Reading a nanobody interface with a ParE-like toxin

A helical surface that mixes hydrocarbon side chains with acids and bases poses a chemical problem: a binder must cover the greasy parts without stranding charged groups away from water. Here that surface, with a strand running beside it, belongs to a ParE-like toxin of a type II ParDE toxin-antitoxin system from the Bacteroidota/Chlorobiota group. Nothing here has been measured; all structures and outcomes are computed predictions.

The target sequence: MNFDVLVEPLAKEDIQQAIIFYEERKEGLGKESELELHHYFKILETNPFFQIKYDSVHCLPLKKFPFMIHFTLNEEYRKVIVRAVFHTSRNPQEWGTR

The starting nanobody: QVQLVESGGGLVQAGDSLRLSCAASGRTSGLFAMAWFRQAPGKEREFVAAISLIDGSTYYADSVRGRFTISKDNAKNTVNLRMNSLKSEDTAIYYCAAGIVYSPRALREPENYEYWGQGTQVTVSS

In silico complex, binder last:
């Protein structure tokens, strides 16, 4: 029933950089961003049907932190593949060229 | 980057207990999971146990379930593997791994972990 949420290598780098950035700004803030991200990964497990924004890529913005999860969906094999975690201010023209 | 150092391996008798530790250092913020894998000579690396660093959920290979316990010591940034009722089949090099790994299926696959320790030898004699 649930989707498997898989994280690509470049998206792993995005996530680690984001969490480290907030932890360095304030002790505990990186952990808060991590918990927020985990909350949205749980949503993707059960309901990943968000709007496609480009090249079959869906986007899911986080509420408490200025990041957007970019993912593709394979319904047949019930997989969500996290392709990137970009800052919401990132130029949309650059989303596909990473 | 993240550095992982295993300790606690050794030579023990069948039926004995042993505790392995994996200390993580460096930029450890943002890791989702840590795991133990093992590799006997001539065999592929196999999953032993994993723990989610987010919610503490634990996962075990069928061959070790009920005998091994994985736990995290937040104060020391260390993950431990307590191994009870050891068998000769448990003889292997045990590797600690860490990464941004979310799903239960992915936690069992070594290719999904980006950081690895050097390994510690566990030898169980009859």

Numbering runs sequentially along each chain, not by an antibody scheme. Initially, the binder's CDR1 meets the target's helical I15, Q16, I20 and F41, and CDR2 meets target H38. CDR3 stretches from the helices to target D4 and V5 on the strand. Each mutant is made from, and compared with, the best design so far, called the working design.

If the binder takes on S29L, its engagement with the target will likely be enhanced. This CDR1 serine only grazes target Q16, I19, I20 and E23, whereas leucine settles against I19 and E23. Its larger, nonpolar side chain probably covers hydrocarbon that serine leaves exposed. Binder R105 also gains packing against target D4. This mutant becomes the working design.

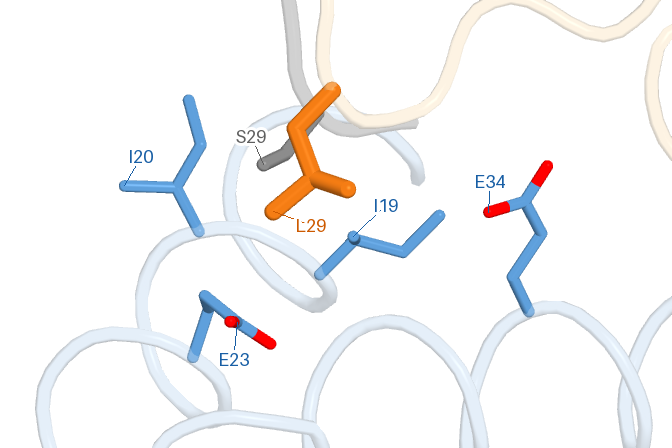
S29L near target I19, I20, E23 and E34, with the old side chain gray, the new one orange and target residues blue. The close-ups each come from a single predicted structure, whose polar contacts are dashed; the description keeps to bonds found in a majority of the models.

If the binder is edited by S103R, it is predicted to bind much less strongly. The CDR3 serine lies against target D4 and hydrogen-bonds to the backbone of target V5. With arginine, no reliable binding arrangement emerges. Nearby acids might seem to invite a positive charge, but a spot this close to the strand probably lacks room for a long side chain. Serine stays.

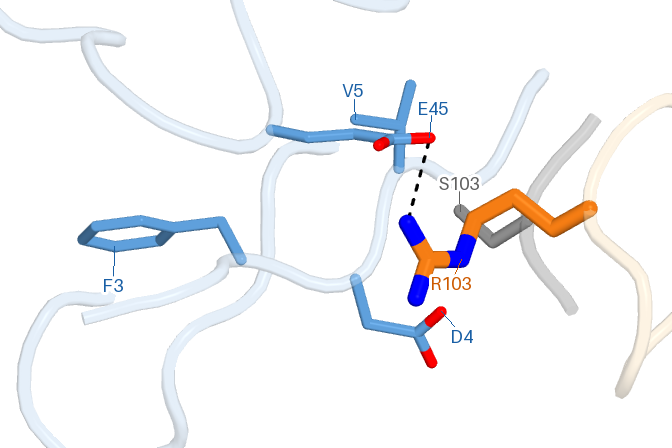
S103R near target F3, D4, V5 and E45.

With Y102R and P104V in CDR3, predicted binding weakens sharply. The tyrosine touches target V5, H38, F41 and K42 and hydrogen-bonds to E45. Arginine forms a salt bridge with E45 but loses V5, while valine gives up proline's faint contact with E45. A charge may suit this partly nonpolar patch poorly, or losing proline may loosen the loop. Neither substitution is kept.

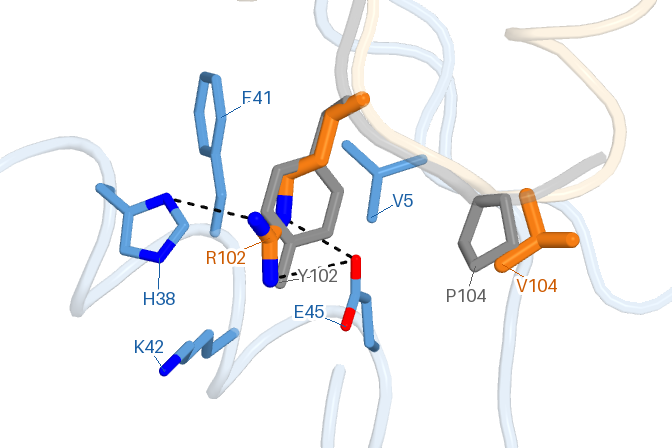
Y102R and P104V near target V5, H38, F41, K42 and E45.

The expected effect of I100D with Y102I is strongly detrimental. Binder I100, also in CDR3, rests against target V7, K12, I15 and Q16, and the mutant cannot be placed with confidence. Aspartate brings charge to a largely hydrocarbon surface, while isoleucine lacks tyrosine's reach and hydroxyl. Either could matter, and both are dropped.

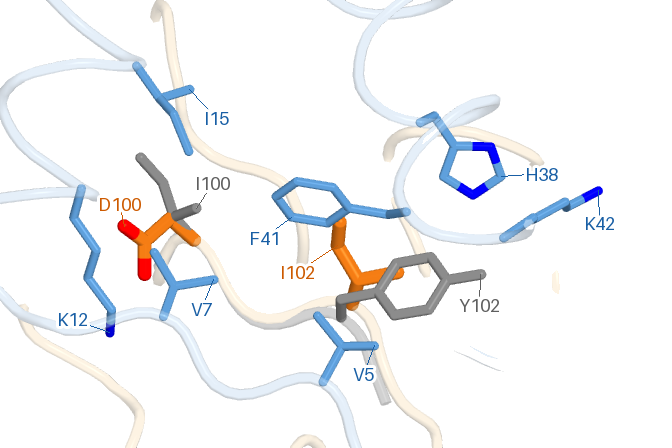
I100D and Y102I, laid onto the earlier design's pose, near target V5, V7, K12, I15, H38, F41 and K42.

If the binder takes on L31S and Y115N, its engagement will likely be impaired. In CDR1, leucine and serine both merely brush target E34. In CDR3, asparagine loses tyrosine's light contact with target Q16. These small changes explain little, though the larger residues may help support their loops. The working design stands.

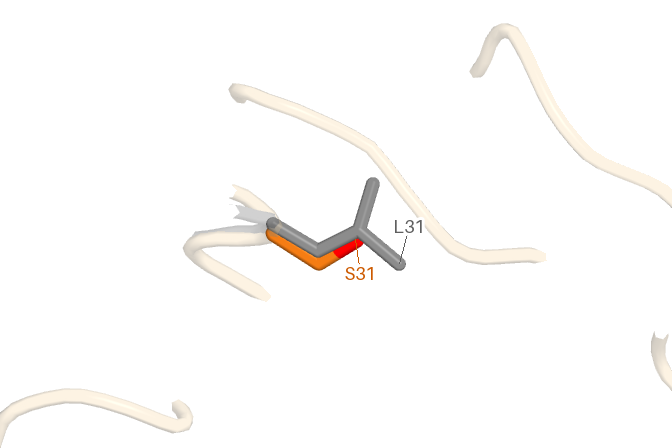
L31S, with no target residue close enough to be drawn.

Edited by L53H and D55N in CDR2, the binder is expected to bind much less strongly. The original leucine and aspartate skim target K31 and H38, respectively. Histidine makes a backbone hydrogen bond with K31 and a hydrogen bond to target E34, while asparagine has no lasting contact. The binder shifts, bringing its Y102 to E34 but pulling its L29 off target I19 and E23 and its F32 off target F41. The new polar contacts apparently cannot repay the lost packing, and the mutant is set aside.

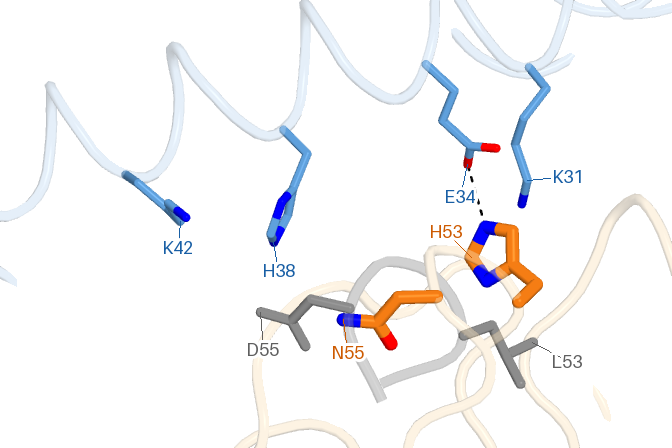
L53H and D55N near target K31, E34, H38 and K42.

With L29I and L53I, predicted binding holds roughly steady. Binder I29 keeps target I19 and E23 and adds the target's G30, while binder I53 remains marginal to target K31. Binder F32 also picks up target E34. Exchanging leucines for their isomer preserves size and hydrophobicity, which plausibly explains the tolerance. Without a clear gain, both leucines stay.

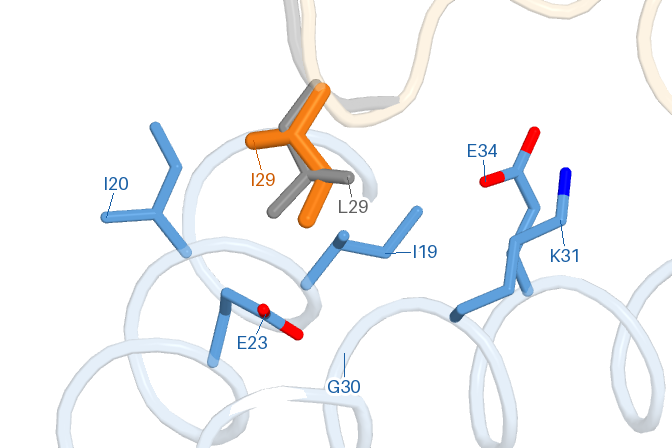
L29I near target I19, I20, E23, G30, K31 and E34.

The predicted effect of N112I on affinity is detrimental. This CDR3 position makes a backbone hydrogen bond with target K12 before and after, and binder F32 gains contact with target E34, so the contacts do not explain the loss. Perhaps asparagine better suits the loop's shape or exposure to water. It is retained.

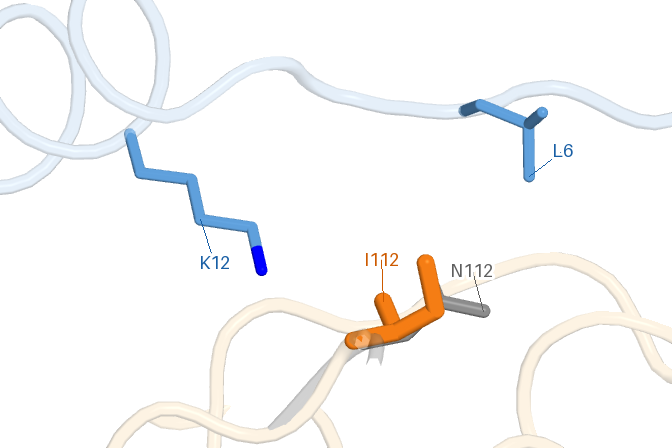
N112I near target L6 and K12.

If the binder takes on D55N and A106L, its engagement will likely be enhanced. In CDR3, alanine hardly reaches target L6, whereas leucine lies against both L6 and D4. Binder N55 again loses the faint contact with target H38, and the hydrogen bond to target E45 passes from binder Y102 to S103. Better coverage of the strand is a plausible cause, although neither substitution is tested alone. That D55N is tolerated here casts suspicion on L53H in the earlier pair. Both substitutions enter the working design.

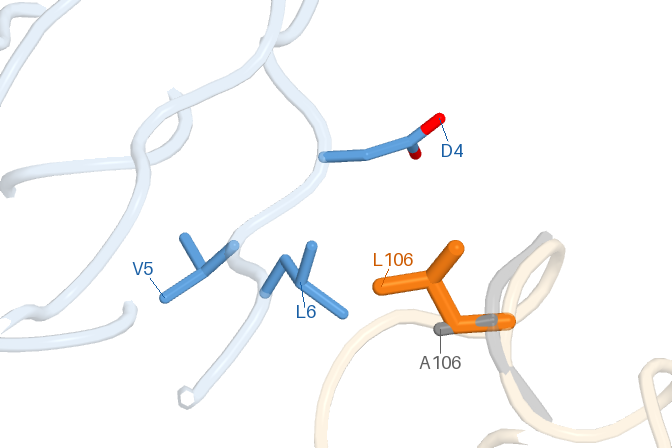
A106L near target D4, V5 and L6.

If the binder is edited by L29F and I100G, it is predicted to bind far less strongly. Phenylalanine keeps target I19 and E23, adding I20 and a backbone hydrogen bond with Q16. Glycine, however, loses target I15 and only skims V7 and K12, and binder Y102 loses target V5. The gap left by isoleucine seems the likelier culprit, though phenylalanine is not cleared. Neither is carried forward.

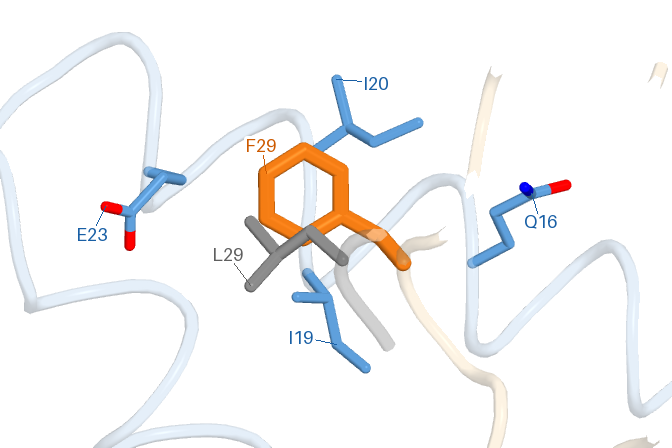
L29F near target Q16, I19, I20 and E23.

With I100D alone, predicted binding collapses. Isoleucine's contacts with target V7, K12 and I15 give way to an uncertain placement of the binder. Although K12 is positive, a carboxylate beside V7 and I15 probably pays heavily for shedding water. This substitution could by itself account for the earlier loss alongside Y102I. Isoleucine stays.

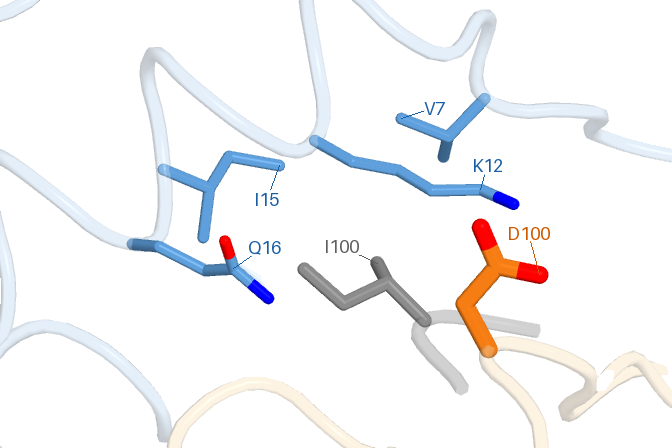
I100D near target V7, K12, I15 and Q16.

Little effect on affinity is expected from I100V. Valine keeps target V7, K12 and I15, adding Q16 and a backbone hydrogen bond with K12. Binder L29 gains target I20, and binder Y115 hydrogen-bonds to Q16. In this setting a slightly smaller branched hydrocarbon appears sufficient, but the extra contacts bring no clear advantage, so the working design is unchanged.

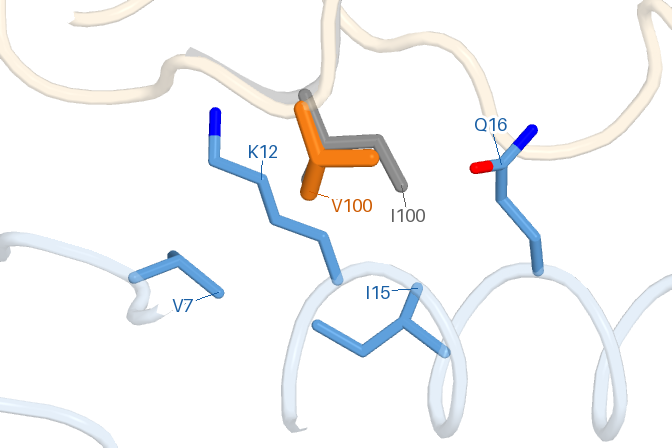
I100V near target V7, K12, I15 and Q16.

If the binder takes on R27Y and I100N, its engagement will likely be severely impaired. The CDR1 arginine lies against target I20, and the isoleucine against target V7, K12 and I15; the mutant has no dependable placement. Asparagine may be too polar here even without a charge, but tyrosine's share is unknown. Both are discarded.

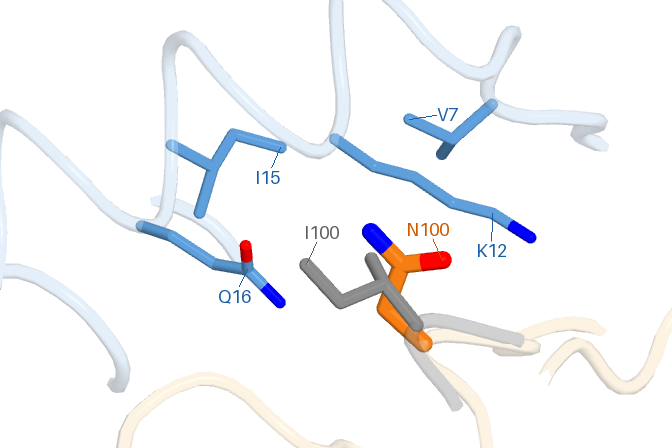
I100N near target V7, K12, I15 and Q16.

Edited by G30S and Y102L, the binder is predicted to bind more strongly. Its CDR1 glycine only brushes target I19 and E34, whereas serine rests against target Q16. Leucine keeps target V5, H38 and F41 and packs against K42, giving up tyrosine's contact with E45 and hydrogen bond to the K42 backbone. Binder F32 loses target I15. Leucine may fit this patch well, and serine may steady CDR1, but the credit cannot be divided. This mutant becomes the working design.

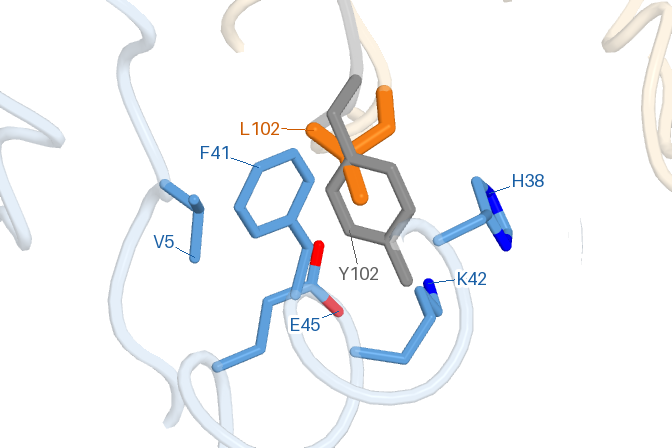
Y102L near target V5, H38, F41, K42 and E45.

With I100V in this new background, predicted binding weakens drastically. Isoleucine still touches target V7, K12 and I15, but valine now yields no trustworthy complex. The contacts do not settle why a once tolerated change is so costly. Possibly, with binder F32 off I15 and a smaller residue at binder position 102, there is less packing to spare. Isoleucine is kept.

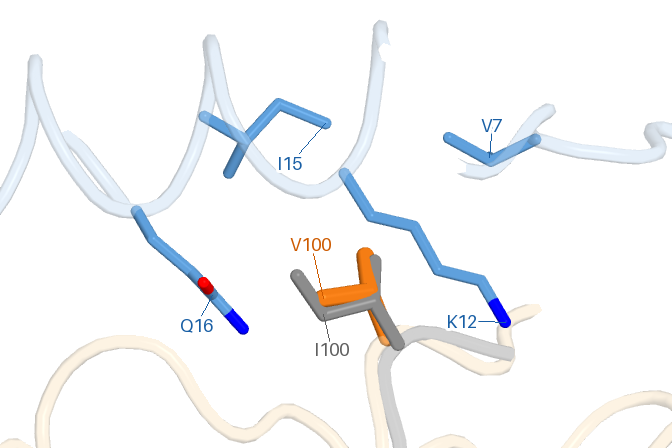
I100V near target V7, K12, I15 and Q16.

The expected effect of L31N with S103F is strongly detrimental. Binder L31 only grazes target E34, but binder S103 sits against target D4 and hydrogen-bonds to both the V5 backbone and E45. The mutant finds no convincing position. Phenylalanine lacks the hydroxyl and, like arginine, may crowd the strand, though L31N could contribute. Neither is adopted.

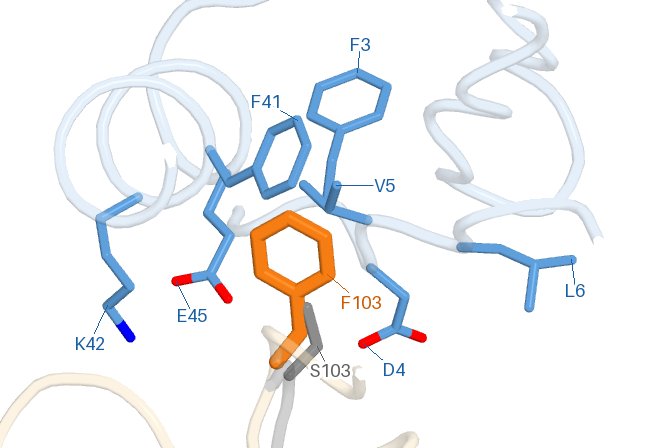
S103F, laid onto the earlier design's pose, near target F3, D4, V5, L6, F41, K42 and E45.

The best design overall carries S29L, G30S, D55N, Y102L and A106L. Its interface is modelled with confidence, and it is predicted to bind far better than the starting nanobody.

Its sequence: QVQLVESGGGLVQAGDSLRLSCAASGRTLSLFAMAWFRQAPGKEREFVAAISLINGSTYYADSVRGRFTISKDNAKNTVNLRMNSLKSEDTAIYYCAAGIVLSPRLLREPENYEYWGQGTQVTVSS

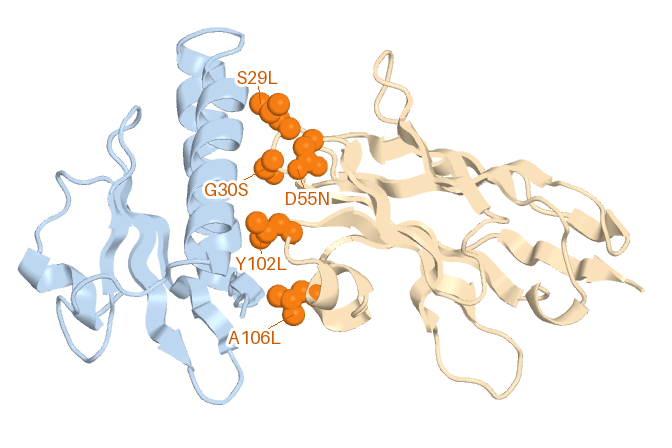
The final complex, with the target pale blue, the binder pale orange and side chains that differ from the start as orange spheres.

For this target, the predictions favor aliphatic packing across the helices and strand. That means isoleucine at binder position 100 against target V7, K12 and I15, and leucine or probably isoleucine at binder position 29 against target I19 and E23. Less certainly, since each arrives with a partner, it means leucine at binder position 102 over target V5, H38 and F41, and at binder position 106 beside target L6. Among polar contacts, the predictions favor a small serine at binder position 103, bonded to the target's V5 backbone and E45. The salt bridges from binder R105 to target D4 and binder E114 to target K12 persist, as does binder F32 against target F41, though none is tested directly.

The predictions argue against polar or smaller residues at binder position 100, where even valine depends on context, against bulk at binder position 103, and against replacing binder N112 with isoleucine. They also discourage gaining a hydrogen bond or salt bridge at the expense of nonpolar packing.